Q: The target is an SprT-like domain-containing protein from Verrucomicrobiota.

Target sequence: MLSVRERRTTKSPGEGHLIGSSHDVDLESKAREILYELGANKLACAIRVEWNSRLKTSAGRADYRHKLISLNPRLFEHPAEIDRTLRHELAHILAQFRAGRRRILPHGAEWRKACRDLGIADEKRCHNLPFPAKRYVARFMYRCPNCRQEFPRVHRARRAVACLACCRAHNGGEFDARFRLVLVSCSGGL

Starting minibinder: MVFRLSRDELEELEPEMTPNMRVGRYMAYQLRNGFFVVVNAYDPDEIYLVDSPDYDVLDEFLEELQ

The predicted pose of the binder on its target:
Amino acid sequence: MLSVRERRTTKSPGEGHLIGSSHDVDLESKAREILYELGANKLACAIRVEWNSRLKTSAGRADYRHKLISLNPRLFEHPAEIDRTLRHELAHILAQFRAGRRRILPHGAEWRKACRDLGIADEKRCHNLPFPAKRYVARFMYRCPNCRQEFPRVHRARRAVACLACCRAHNGGEFDARFRLVLVSCSGGL
Amino acid sequence: MVFRLSRDELEELEPEMTPNMRVGRYMAYQLRNGFFVVVNAYDPDEIYLVDSPDYDVLDEFLEELQ
């Protein structure tokens, strides 16, 4: 879903190469050079790198179908993280490229090998960044009123959300308002 | 850090999946490593892996699907 919309929005006719912050020639050239050094020449010719302001808490995104790496513009606030984020997303694309049509898990052995080749052998599966999410301490606690499972959040829930375990146990998996999560606490330091 | 998964990939993950949230047509499960798998309850081929243990990242993705 997202990659199809992103592809259509990034393929503006006739002016795609001159679109301001959405295309990054320097990072794209860097990605290309890295891939050439690793012998992935066809991938290097196809790789694209863009800045995508629709990313909010994620540092980046990899779309293998379109050979596209999307980076969060908030990385300009943390320039030392740009290279590592780029290589993290490159690892996903390189791992799938090496596997061809074979299915791979995104953080499996193929991804770990790609990380080693990209010089980030110790890369964590979860890419943590010092965005405002340094306040990842949950400020809102939601709970299922039936099973009492807790669901911590930094932000208030914006939609009706139900406990899936209880929906499966008592309503065949369908949404059931009896199991709608309820806000049970919030910290006052917000 | 959202990836489409196949049904075969979903089956490989099923032993690790724990029911988590139901939002609209989507069911979210959590893996042992903290990541989420999101499945459309009405389209068994619409499957995603959310590469984050953070509920706010999951919520943001689910909003994008709506």

A: All structures and binding effects here are computed, not measured.

Q: The binder's Tyr29 rests against the target's Leu164. What does Y29R do?

A: Predicted binding is greatly reduced, and no reliable pose emerges. Arginine may suit leucine poorly and be repelled by the target's nearby Arg168. The starting design remains the baseline.

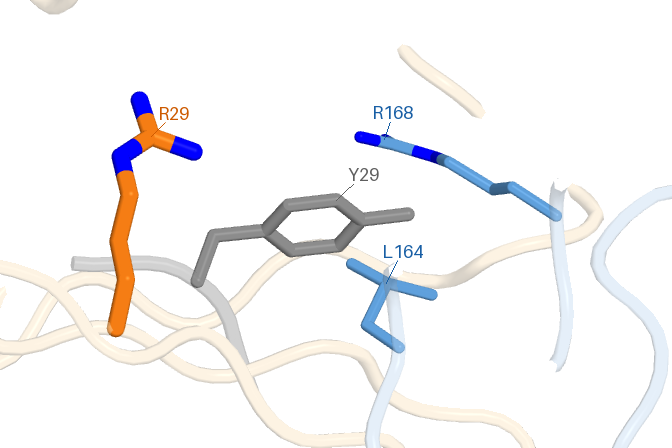
Y29R near target Leu164 and Arg168, with the old side chain gray, the new orange and target residues blue. The close-ups each come from a single predicted structure, whose polar contacts are dashed; the text follows the consensus of the predictions, so the two can differ.

Q: What about N20E with Y55D? Binder Asn20 makes a backbone hydrogen bond with target Leu164, while binder Tyr55 touches target Phe151, Pro152 and Arg153.

A: The predicted effect is positive, making this the baseline. In a shifted pose, binder Glu20 keeps the backbone bond and adds a salt bridge to target Arg168. Binder Asp55 pairs with target Arg153 and hydrogen-bonds to target Val154 and His155. Both acids plausibly complement this basic surface, though their contributions cannot be separated.

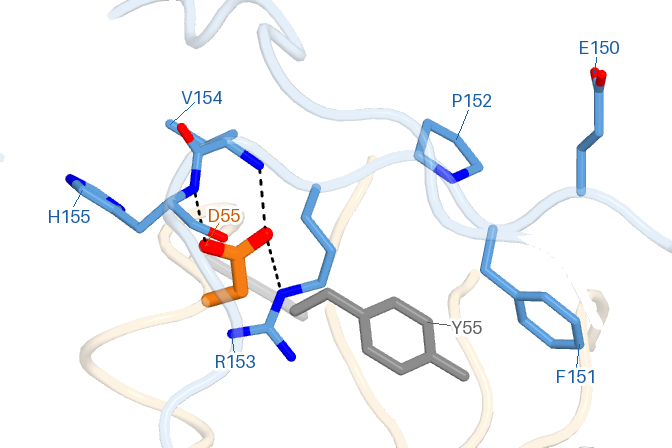
Y55D beside the target stretch from Glu150 to His155.

Q: F3Y and M27Y change residues touching target His107 and Leu164, respectively. How do they fare together?

A: The pair is computed to be strongly unfavorable and is dropped. The binder's placement becomes uncertain. An added hydroxyl or a rigid ring replacing methionine could disturb packing.

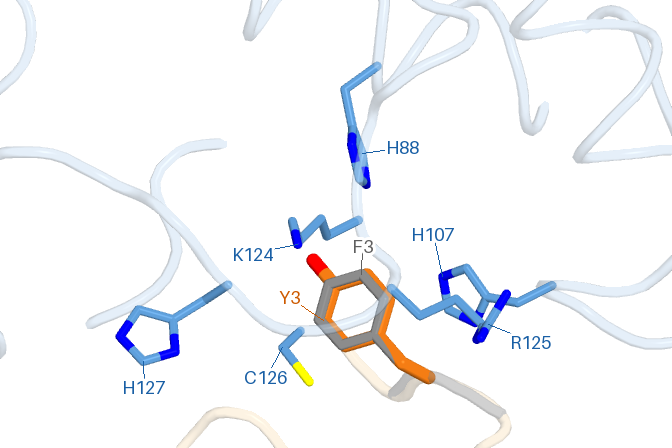
F3Y overlaid on the earlier pose, near target His88, His107 and His127.

Q: And E20H with R22K? Binder Glu20 pairs with target Arg168. Binder Arg22 bonds to the backbone of target Ala162 and Gly173, touches Leu164 and Phe175, and forms a salt bridge with Glu174.

A: Predicted binding is sharply reduced, with no dependable pose, so the baseline stays. Histidine lacks the negative charge, and lysine, although positive, may not reproduce arginine's hydrogen bonds.

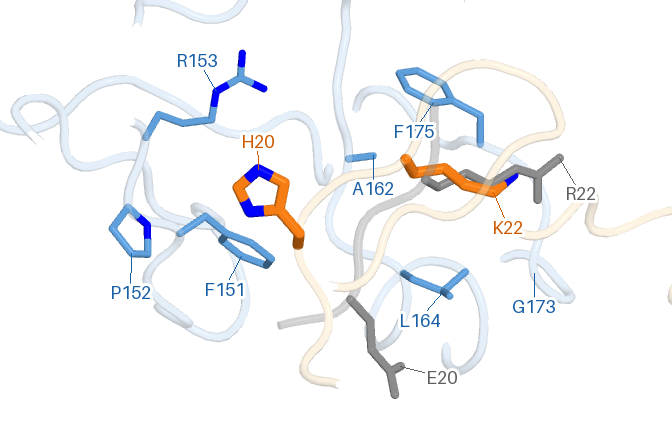
R22K and E20H overlaid on the earlier pose, near target Phe151, Ala162, Leu164 and Gly173.

Q: Binder Tyr42 hydrogen-bonds to target Glu174, and binder Asp51 to the backbone of target His127. What follows from Y42I with D51H?

A: The predicted effect is strongly negative, and neither is kept. The complex cannot be modelled reliably. Isoleucine cannot supply tyrosine's hydrogen bond, but either mutation could be responsible.

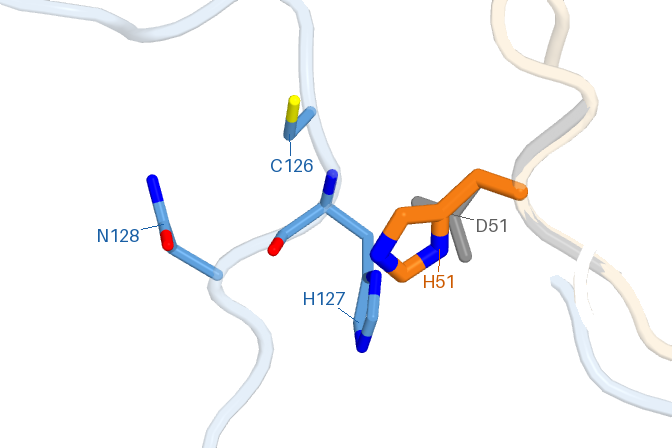
D51H overlaid on the earlier pose, beside target Cys126, His127 and Asn128.

Q: What of P19R with R22H? Binder Pro19 touches target Phe151, and binder Arg22 has its bridge to target Glu174.

A: Predicted binding is reduced, so the baseline holds. The pose shifts, with binder Arg19 reaching target Glu150, Phe151 and Pro152. Binder His22 retains the bonds to target Ala162 and Gly173 but loses the salt bridge, which may outweigh the new contacts.

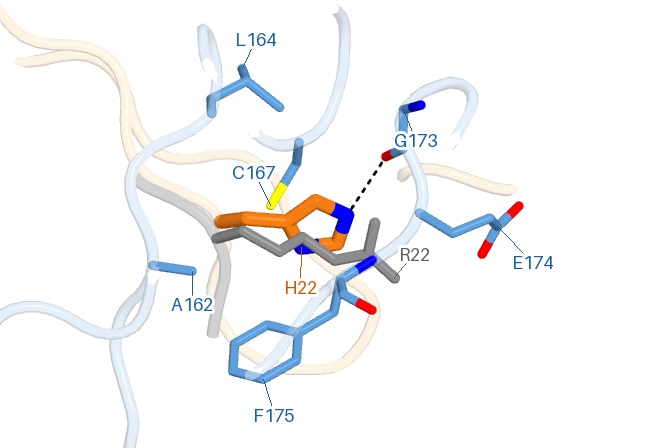
R22H among target Ala162, Leu164, Gly173, Glu174 and Phe175.

Q: Binder Gln30 only grazes target Pro152, whereas binder Asp55 engages target Arg153, Val154 and His155. What do Q30E and D55L do?

A: Together they are computed to be highly unfavorable and are discarded. No trustworthy pose results. Leucine cannot make aspartate's salt bridge or side-chain hydrogen bonds, a likely cost, although Q30E may contribute.

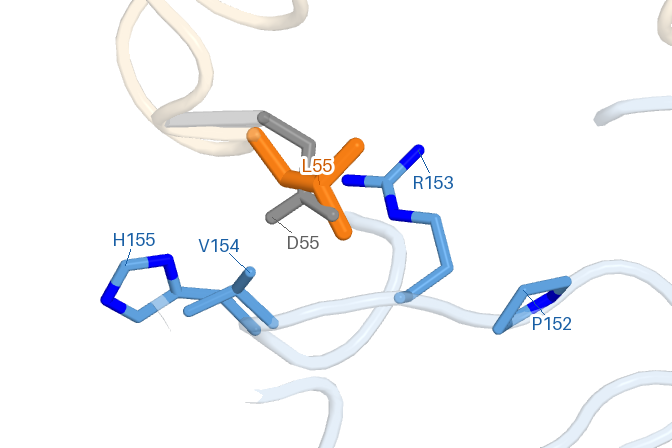
D55L overlaid on the earlier pose, beside target Arg153, Val154 and His155.

Q: Binder Glu63 lies against target Arg159. How does E63W do?

A: Predicted binding is much reduced, the placement is unresolved, and the baseline stays. A bulky, neutral ring probably suits this arginine-rich loop less well than an acid does.

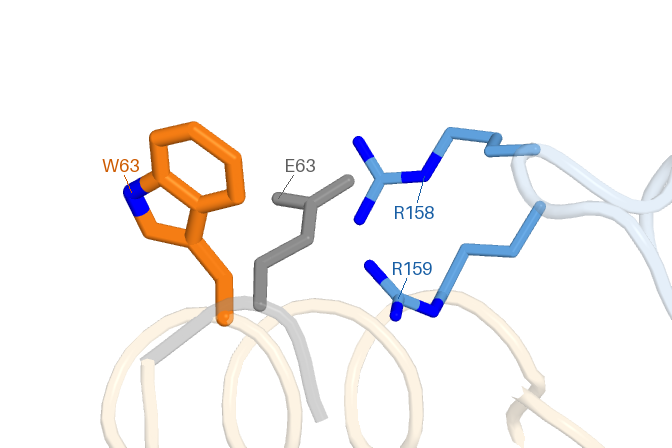
E63W overlaid on the earlier pose, near target Arg158 and Arg159.

Q: Suppose F3Y comes with D55E, changing the ring on target His107 and the acid on target Arg153?

A: There is a large negative predicted effect, without a convincing pose, and both are dropped. Glutamate may be too long for aspartate's hydrogen bonds. However, F3Y also appears in an earlier unfavorable design and could explain the loss itself.

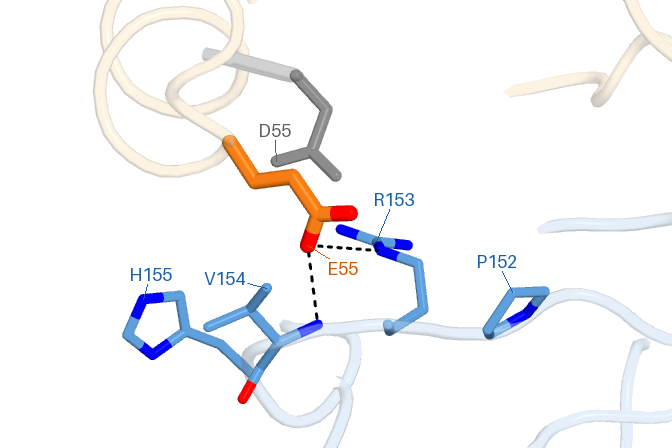
D55E with target Pro152, Arg153, Val154 and His155.

Q: What if E63D shortens the binder acid lying against target Arg159?

A: Predicted binding is essentially unchanged, so the baseline keeps glutamate. Binder Asp63 forms a salt bridge with target Arg159, but binder Asp55 loses a hydrogen bond to target His155, and binder Arg4 approaches the like-charged target Arg103. Gains and losses may cancel.

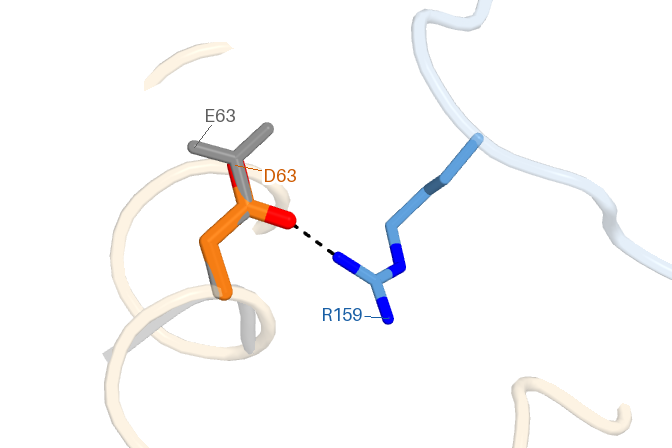
E63D beside target Arg159, with the old binder overlaid on the new pose.

Q: Binder Phe35 contacts target His127. What happens with F35M?

A: The mutation is computed to be very unfavorable and is not retained. Binder Met35 instead touches target Phe131 and Pro132 as the pose shifts. Binder Tyr42, Asp54 and Asp55 each lose a contact, suggesting that the ring helps position the wider interface.

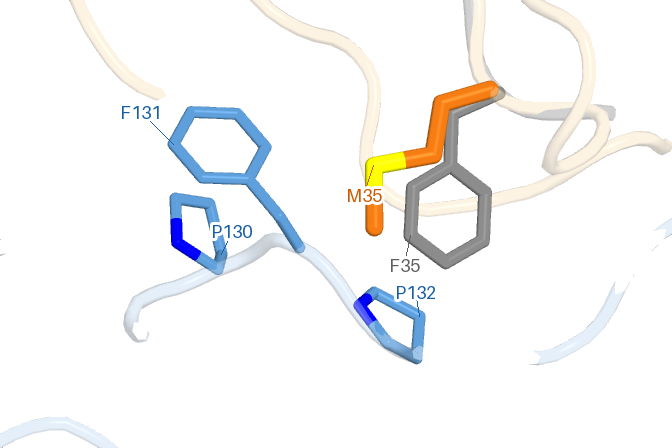
F35M near target Pro130, Phe131 and Pro132, with the old binder overlaid on the new pose.

Q: How about F3N with D54T? Binder Phe3 touches target His107, while binder Asp54 meets target Tyr136 and hydrogen-bonds to His155.

A: Predicted binding is severely reduced, leaving the baseline in place. With no credible pose, losing the ring and losing the acid are both possible causes.

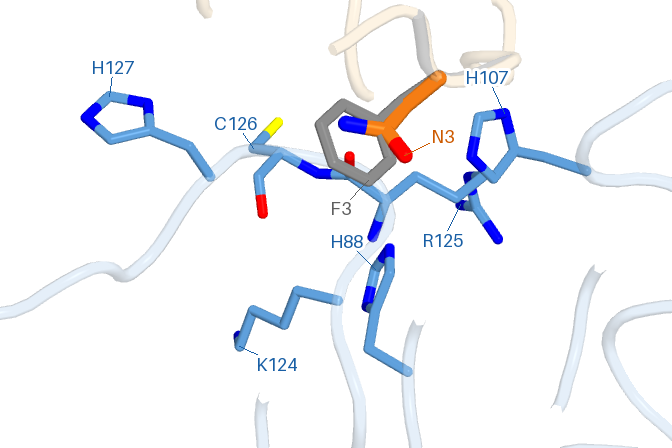
F3N overlaid on the earlier pose, near target His88, His107 and His127.

Q: R22F and D59E alter residues that form salt bridges with target Glu174 and Arg153, respectively. What is their joint effect?

A: The predicted effect is strongly negative, with no settled pose, and neither carries forward. Phenylalanine lacks arginine's charge and side-chain hydrogen bonds, and the longer acid might also fit poorly.

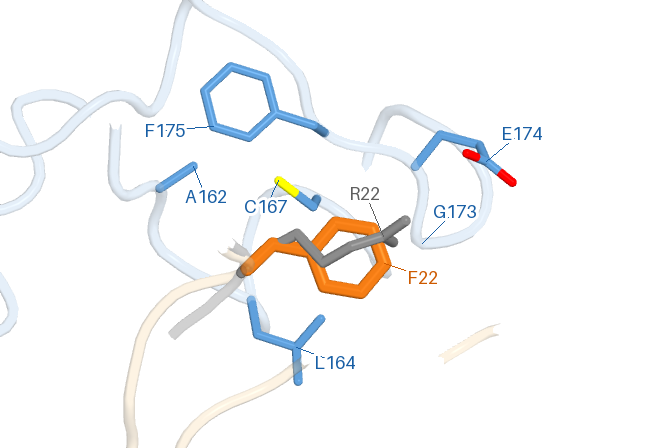
R22F overlaid on the earlier pose, among target Leu164, Glu174 and Phe175.

Q: Binder Val23 sits against target Arg159 and Val161. What does V23M bring?

A: Predicted binding is improved, and this design becomes the baseline. Binder Met23 touches the same residues, so the contacts do not explain the gain. Its longer, flexible chain may fit them more closely.

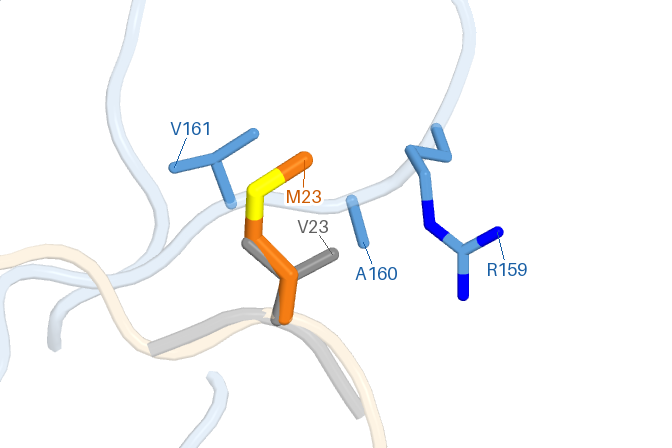
V23M beside target Arg159, Ala160 and Val161, with the old binder overlaid on the new pose.

Q: In this baseline, binder Pro19 touches target Gln149 and Phe151, and binder Glu63 pairs with target Arg158. What about P19L with E63D?

A: The combination is computed to be favorable, and both are kept. Binder Leu19 rests on target Phe151, and binder Asp63 pairs with target Arg159. Binder Tyr29 gains contacts with target Leu164 and Arg168, while binder Asp55 loses a backbone bond to target Arg153. Since E63D alone is neutral earlier, leucine's hydrophobic packing may be responsible, but the baseline differs, so this is uncertain.

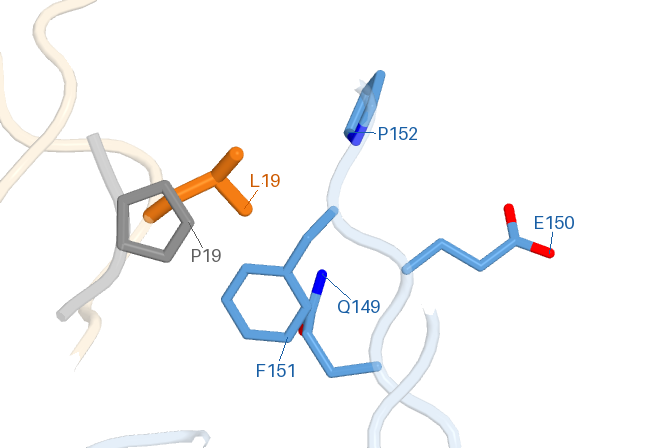
P19L beside target Gln149, Glu150, Phe151 and Pro152.

Q: Which design is best overall?

A: The one carrying P19L, N20E, V23M, Y55D and E63D. Its predicted binding is greatly improved over the start, and its interface is modelled with confidence.

Its sequence: MVFRLSRDELEELEPEMTLEMRMGRYMAYQLRNGFFVVVNAYDPDEIYLVDSPDDDVLDEFLDELQ

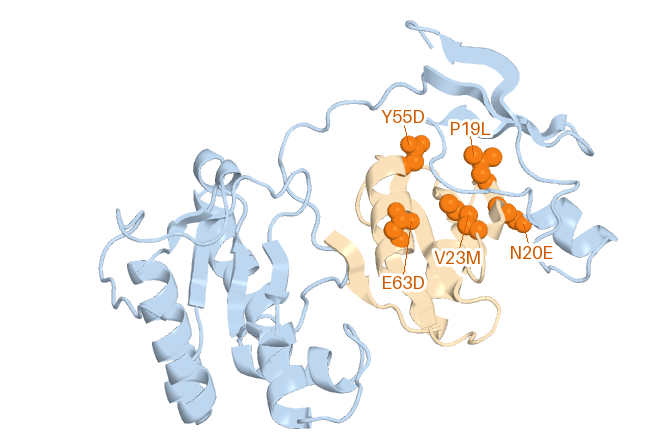
The final complex, with the target pale blue, the binder pale orange and the mutated side chains as orange spheres.

Q: What does this target want from a binder?

A: The predictions favor a binder strand whose backbone, at positions 20 and 22, pairs with target Leu164 and Ala162. Binder Glu20 and Arg22 meet opposite charges on target Arg168 and Glu174, while hydrophobic binder Leu19, Met21 and Met23 cover target Phe151 and Val161.

They also favor an acidic helix facing target Arg153, Arg158 and Arg159, with aspartate at binder positions 55 and 59 and either acid at 63.

They argue against arginine at binder position 29, methionine at 35 and tryptophan at 63. Replacing binder Phe3, Arg22 or Asp55, even conservatively, also looks best avoided, although that evidence comes only from paired mutations.